The target is L-threonylcarbamoyladenylate synthase from Pseudomonadota.

Target sequence: MGVLKIEEDAKAAFEVLEQGGTCILPMDVGYAFLGGTDDSIMHIFKTKKRANSKYNAVIGNMGHHKAMHKVSSRGAEIVQAITDDYDLPLGVIAPCNLENPLIRAINPDLYHRSTVNDTLAMLTNAGKFHAAITGLIYQAGKLVFGSSANVSTTGTRFKVEDIQDEVKDAADLIIDYGPVKYSHQGMSSTLLNVETLEVVRFGCCYENIAAILHRHFDITLPARPPS

Starting minibinder sequence: GFVDVEKFLEKYLKGNPEEREKLWKEALEKFKKNVEEVKALKEKDPELFKIEKKELHSLMTRAMSFIDVYDDEQFKELLEVQLSV

Structure prediction before any mutation:
């Protein structure tokens, strides 16, 4: 799998997203089901049989994070340490920058479905494909929303062949890179509110993330609950 | 070069505990050597240092994501190496 294939695939996926289609795309933390328009995102909600009250996340790069999240200097340093210095994936939860044009342009219903108390979840640094497509999304001044590619409450899928047929059939494009990087752990991304330090989900790489915060920030995050 | 993590994992995941321990010791020593090689770049070539550090961290995290299931002490050992760079 070469660099050119990733760039070509990301461009193809981005074109589908812009045209109002849906994609199933390989993130290091699991396959994601994504849309770039209001109608396509509603299609994802219906396909997943999702109730009206679940986190819907943005995929984003550091440009998205810096523009769309309102974080303290410590919050920004935490994100940089985890995602840039240590190259770990992270679902960043932080308050929305309500003055940011991308935030202000979000359809009110979609905003309500995608935020909790004006906080937004953003999947950052989730692999080479994620980097390529979020680069295109960022350069276009766009947003792409979604969640894991599975029927709600059935768990994240780490191989395309494990995704339910009804989810696969609802996608206009599926990019199949085989098992994603963190498939063996069987968990999606860690979700961390970088301002409150609440661990919303104890996901993949959690122990690495906790160690970084302890070592470099003198922050002690809770232990992963027993399974 | 850096540890060939995929080749290491291929053998490690198929091994019994004794075989995994032997493979682990060899891999850990190579990771430590790779860390020292990357640290030496910091003053000489800061741009290459940034690139190589990120790659090495990614490799260590990949290995740790599998090892965590099998051996907590091995996981902790590599985590300390990762935190050193």
């Amino acid at each position: 799998m070469g660099v050119l294939k990733i760039e070509e695939d990301a461009k193809a996926a981005f074109e589908v997203l812009e045209q109002g289609g849906t994609c199933i795309l390989p993130m290091d933390v699991g396959y994601a089901f994504l849309g770039g328009t209001d109608d396509s995102i509603m299609h994802i909600f219906k396909t997943k049989k999702r109730a009206n009250s679940k986190y819907n996340a943005v995929i984003g790069n550091m440009g998205h994070h810096k523009a769309m999240h309102k974080v303290s200097s410590r919050g920004a340093e935490i994100v940089q340490a985890i995602t840039d210095d240590y190259d770990l994936p992270l679902g960043v939860i932080a308050p929305c920058n309500l003055e940011n044009p991308l935030i202000r342009a979000i359809n009110p219903d979609l905003y309500h479905r995608s935020t909790v108390n004006d906080t937004l979840a953003m999947l950052t640094n989730a692999g080479k494909f994620h980097a390529a497509i979020t680069g295109l999304i960022y350069q276009a001044g766009k947003l792409v929303f979604g969640s894991s590619a599975n029927v709600s409450t059935t768990g994240t899928r780490f191989k395309v062949e494990d995704i339910q047929d009804e989810v696969k059939d609802a996608a206009d494009l599926i990019i199949d890179y085989g098992p994603v990087k963190y498939s063996h752990q069987g968990m999606s991304s860690t979700l961390l509110n970088v301002e409150t330090l609440e661990v919303v989900r104890f996901g993949c790489c959690y122990e690495n993330i906790a160690a970084i915060l302890h070592r470099h920030f003198d922050i002690t995050l809770p232990a992963r609950p027993p399974s | 070069g850096f540890v060939d993590v995929e080749k290491f994992l291929e053998k490690y995941l198929k091994g019994n505990p004794e075989e995994r321990e032997k493979l682990w010791k060899e891999a850990l020593e190579k990771f430590k050597k790779n860390v020292e090689e990357v640290k030496a770049l910091k003053e000489k070539d800061p741009e290459l240092f940034k690139i190589e550090k990120k790659e090495l961290h990614s490799l260590m995290t990949r290995a740790m994501s599998f090892i965590d299931v099998y051996d907590d002490e091995q996981f902790k050992e590599l985590l300390e190496v990762q935190l050193s760079v």

All structures and binding effects here are computed rather than measured, so they may be mistaken.

Binder residue H57, in helix 3, rests against target Y86 and hydrogen-bonds to the backbone of target D85. What does H57F do?

Prediction: The modelled interaction stays about the same, and the starting design remains the running best. Phenylalanine keeps the Y86 contact but gives up the hydrogen bond, while binder L83 loses touch with target A211. Having a ring here probably matters more than having that bond.

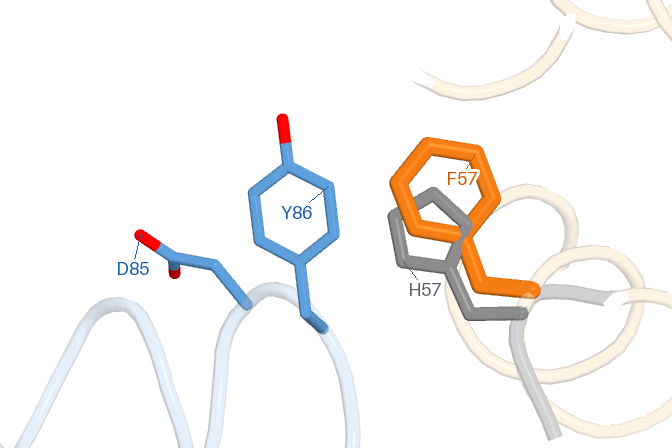
H57F beside target D85 and Y86, with the old side chain in gray, the new one in orange and target residues in blue. Here and below, any dashes link polar atoms that lie close in one sampled model; some don't hold up in repeat predictions, and the text doesn't count them.

Farther along helix 3, binder F66 lies against target H184. How does the mutant F66V fare?

Prediction: It is expected to be a much stronger binder and becomes the running best. Valine still meets H184. Elsewhere, binder D68 gains a hydrogen bond to target Q185, and binder H57 loses its bond to the target D85 backbone. A smaller hydrophobic side chain may let this part of the helix settle more comfortably.

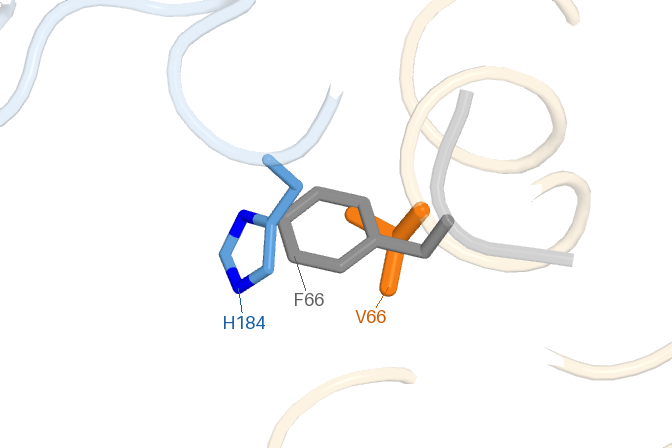
F66V next to target H184.

Binder M64, also in helix 3, only grazes target N208. What follows from M64H?

Prediction: This substitution is predicted to weaken binding greatly, so methionine stays. The mutant has no reliable bound arrangement from which to read contacts. The faint original contact does not explain the loss, though a rigid, polar ring may fit poorly where a flexible, hydrophobic chain sat.

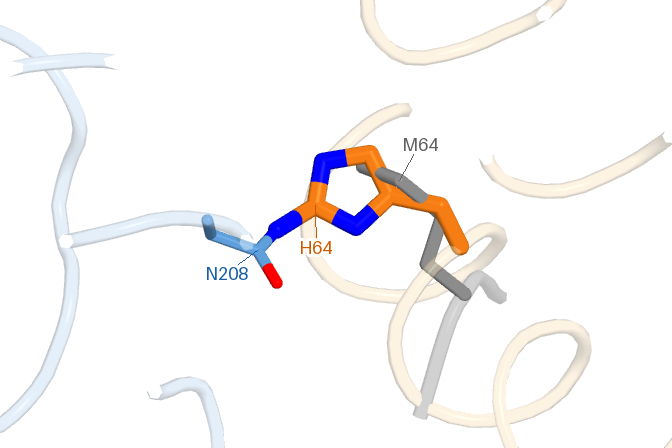
M64H with target N208.

In helix 4, binder L79 nestles against target N208 and A211. What happens with L79T?

Prediction: The modelled interaction gets much weaker, and the running best is unchanged. The binder can no longer be placed on the target with confidence. Threonine is shorter, more polar and less suited to a helix than leucine, so it may leave this patch poorly covered.

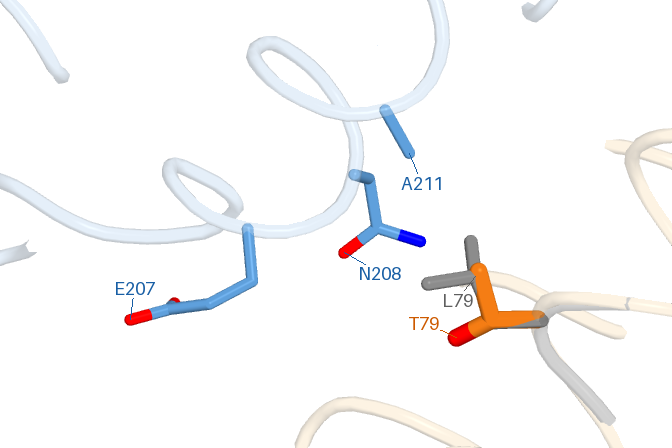
L79T overlaid on the earlier design's pose, with target E207, N208 and A211.

What if the same leucine, touching target N208 and A211, changes through L79M?

Prediction: Methionine is expected to hurt, and leucine is retained. M79 reaches A211 but not N208. Binder H57 regains its bond to the target D85 backbone, while binder D68 loses its bond to target Q185. Together, the mutants at position 79 suggest that leucine's branched shape matters as well as its hydrophobicity.

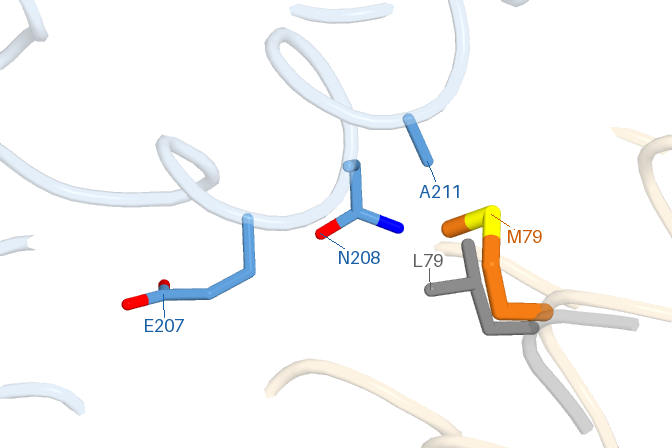
L79M among target E207, N208 and A211.

Binder D68, in helix 3, hydrogen-bonds to target Q185 and sits near target E207, which shares its negative charge. What is the effect of D68Q?

Prediction: The substitution is predicted to strengthen binding, making F66V+D68Q the running best. Glutamine hydrogen-bonds to both Q185 and E207. The backbone of binder S65 also gains a bond to Q185, and binder F75 picks up contact with target N208. The likely reason is that a neutral amide replaces charge repulsion with a hydrogen bond.

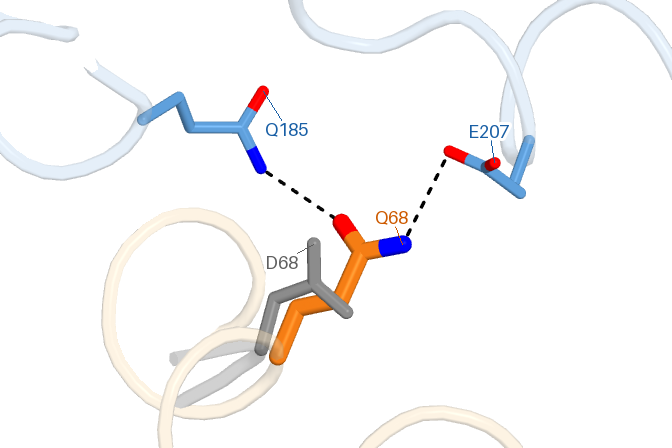
D68Q alongside target Q185 and E207.

Binder K54, in helix 3, forms a salt bridge with target D84 and leans on target D87. Does K54R change anything?

Prediction: Binding is expected to be about the same, so lysine stays. Arginine forms salt bridges with both aspartates and hydrogen-bonds to the D84 backbone, but a salt bridge between binder E80 and target R215 disappears. The gains and the loss may cancel, or lysine may already supply the charge this patch needs.

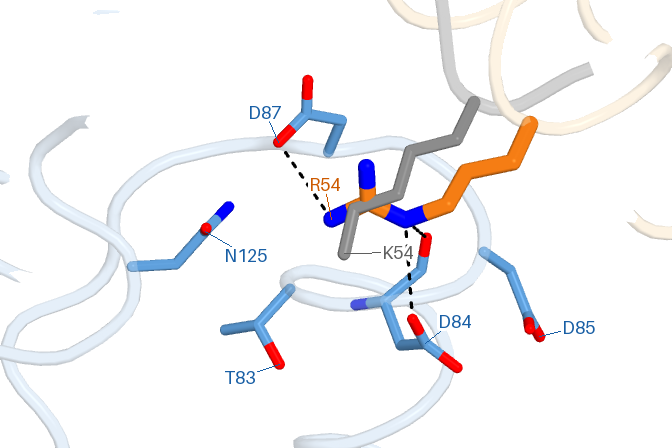
K54R with target residues including D84, D85 and D87.

In the middle of helix 3, binder T61 sits against target L88 and Y182. How does T61F compare?

Prediction: This mutant is expected to be a far weaker binder and is set aside. The ring touches target Y86, L88 and N208 but not Y182. Binder S58 loses a hydrogen bond to target D87, and binder L79 and Q82 lose their contacts with N208. The bulky ring probably crowds its neighbours out of position.

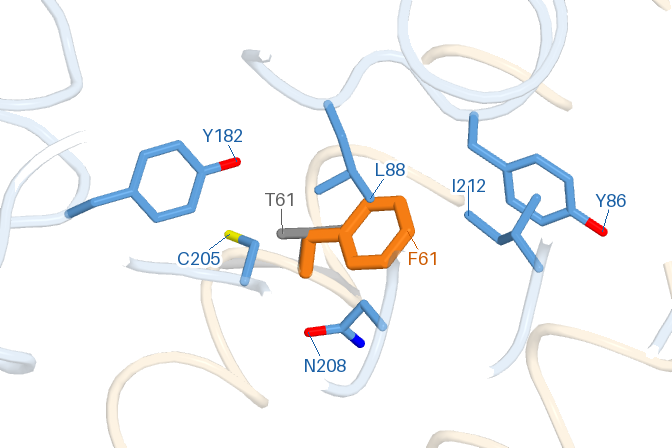
T61F amid target residues including Y86, L88, Y182 and N208.

Binder F75, in helix 4, lies across target E207 and N208. What comes of adding a hydroxyl through F75Y?

Prediction: It is expected to make little difference, and the running best keeps phenylalanine. Tyrosine preserves the packing and hydrogen-bonds to the side chain and backbone of N208, while binder E80 loses its salt bridge to target R215. New hydrogen bonds may bring little when their partners must give up water to form them.

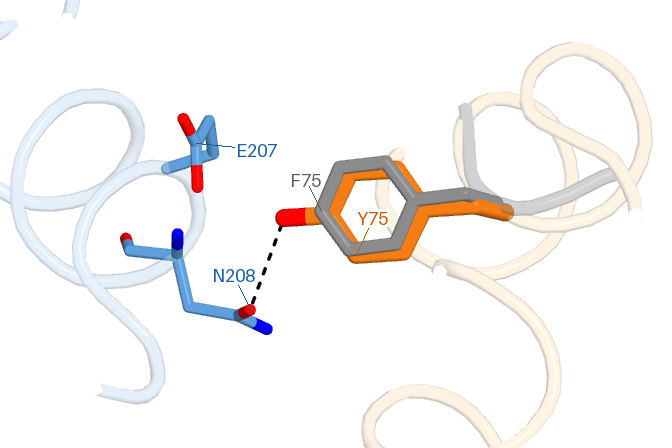
F75Y beside target E207 and N208.

Binder Q68 now hydrogen-bonds to target Q185 and E207. Where does Q68Y lead?

Prediction: The modelled interaction gets weaker, so glutamine remains. Tyrosine lies against target Q185, M187 and E207 and bonds to target R224, but glutamine's hydrogen bonds are gone. So are binder F75's contact with target N208 and binder E80's salt bridge to target R215. This site seems to suit a neutral amide better than a large ring or an acid.

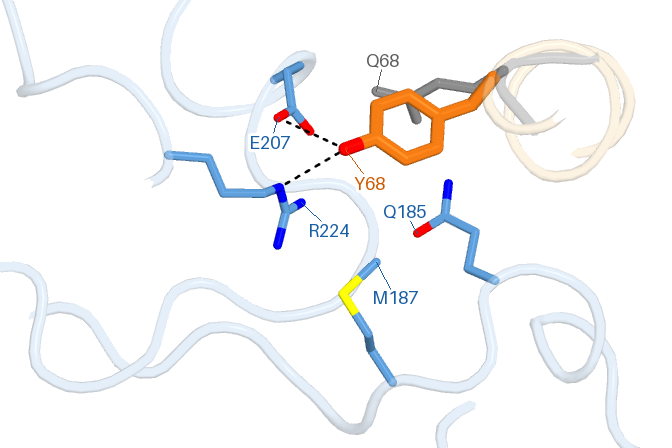
Q68Y with target Q185, M187, E207 and R224.

Binder K53, in helix 3, makes only glancing contact with target D85. What does K53Y bring?

Prediction: It is expected to hurt badly and is not carried forward. No trustworthy complex emerges, so contacts cannot account for the result. Lysine's positive charge may complement the nearby acidic stretch of the target even without close contact.

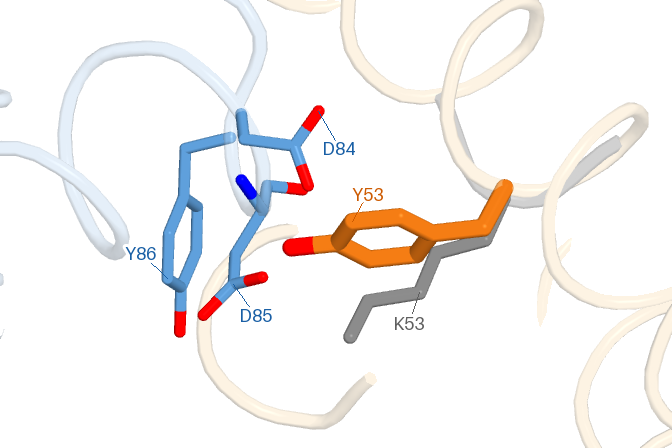
K53Y superimposed on the earlier design's pose, with target D84, D85 and Y86.

Binder S58, in helix 3, hydrogen-bonds to target D87 and K181. How does the interface respond to S58V?

Prediction: Valine is predicted to weaken binding, and serine is kept. V58 touches D87 but has no hydroxyl to bond with. Binder S65 also loses its packing against target Q185, and binder L79 and Q82 lose their contacts with target N208. A small polar group appears to fit better between these charged residues.

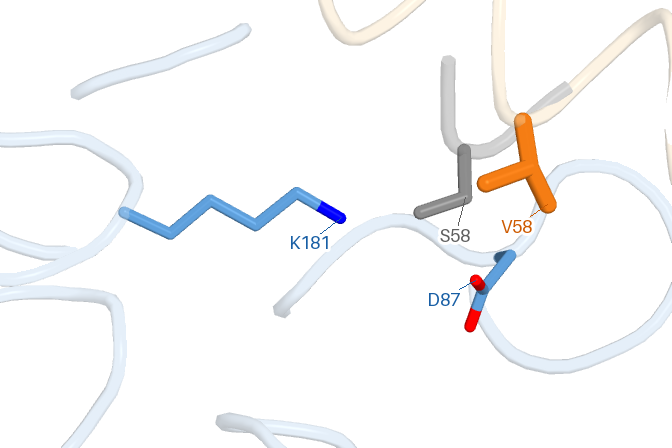
S58V near target D87 and K181.

Over in helix 1, binder L13 just brushes target H184. What about L13I?

Prediction: The modelled interaction is essentially unchanged, as is the running best. Isoleucine touches H184 just as lightly, although binder V69 gains contact with that histidine. Swapping similar side chains at the edge of the interface probably alters too little to matter.

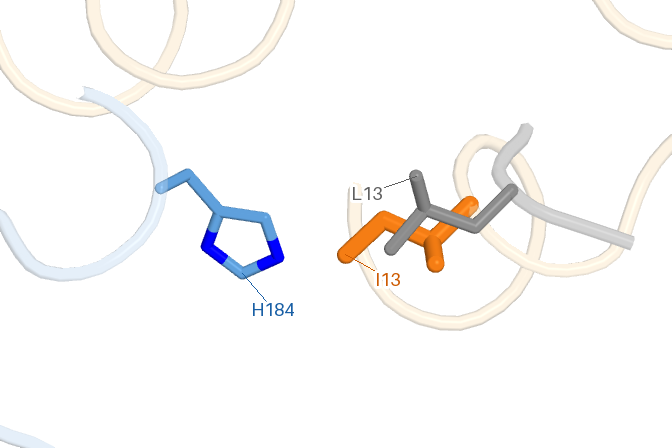
L13I with target H184.

The running best still has T61 against target L88 and Y182. How does T61N turn out?

Prediction: Asparagine is expected to help, and this mutant becomes the running best. N61 keeps both contacts and adds hydrogen bonds to the backbone of target Y86 and D87. The backbone of binder S58 also gains a bond to target K181. The compact amide seems to reach the target's main chain without the crowding inferred for phenylalanine.

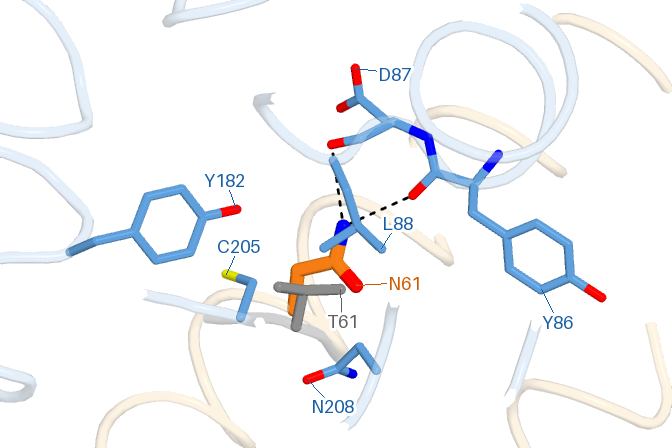
T61N among target residues including Y86, D87, L88 and Y182.

With binder N61 touching target L88 and Y182 and bonded to the backbone of target Y86 and D87, what does N61H do?

Prediction: The mutant is expected to be a weaker binder, so asparagine stays. Histidine contacts Y86, L88 and Y182 and keeps the Y86 backbone bond, but loses the bond to D87. Binder L79 also loses contact with target N208, as it does with T61F. Even a polar ring may be too bulky here.

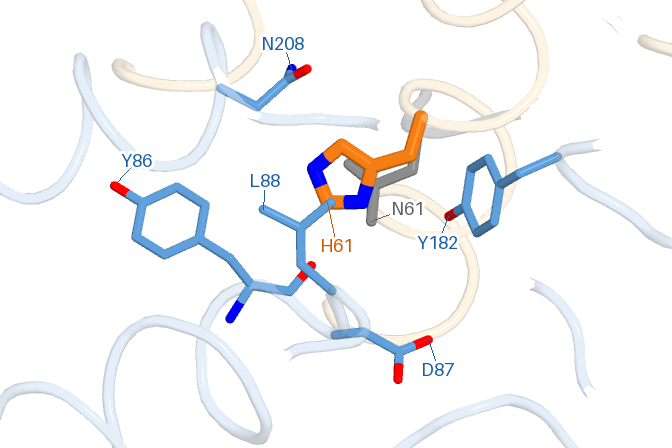
N61H with target Y86, D87, L88, Y182 and N208.

The best design overall is T61N+F66V+D68Q. It is expected to be a much stronger binder than the starting design, and its interface is modelled with confidence.

Final sequence: GFVDVEKFLEKYLKGNPEEREKLWKEALEKFKKNVEEVKALKEKDPELFKIEKKELHSLMNRAMSVIQVYDDEQFKELLEVQLSV

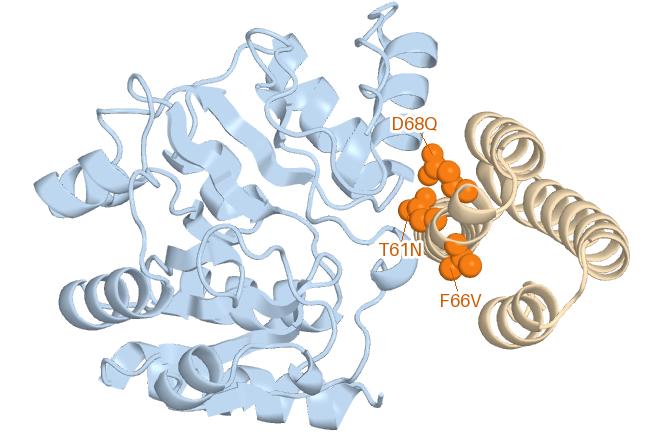
The whole final complex, with the target in pale blue, the binder in pale orange and the side chains of T61N+F66V+D68Q as orange spheres.

For this target, the predictions favor a largely polar helix 3 paired with a more hydrophobic helix 4. On helix 3, they favor a positive charge at 54 facing target D84, a ring at 57 against target Y86, and a small hydroxyl at 58 between target D87 and K181. Neutral amides do best at 61, bonding to the backbone of target Y86 and D87, and at 68, bridging target Q185 and E207. At 66, compact valine suits target H184 much better than phenylalanine. Binder R62 and S65 add contacts with target K181, Y182 and Q185, though neither is varied here.

On helix 4, the predictions accept either phenylalanine or tyrosine at 75 and prefer leucine at 79, against target N208 and A211. Binder E80, Q82 and L83, likewise unvaried, complete the interface around target Y86 and the target helix running from N208 to R215.

The predictions argue against rings at binder position 61, an acid or tyrosine at 68, valine at 58, and threonine or methionine at 79. They also favor keeping binder K53 and M64, because a residue that scarcely meets the target is not necessarily free to change. An added hydrogen bond or salt bridge appears most useful when the rest of the modelled interface stays intact.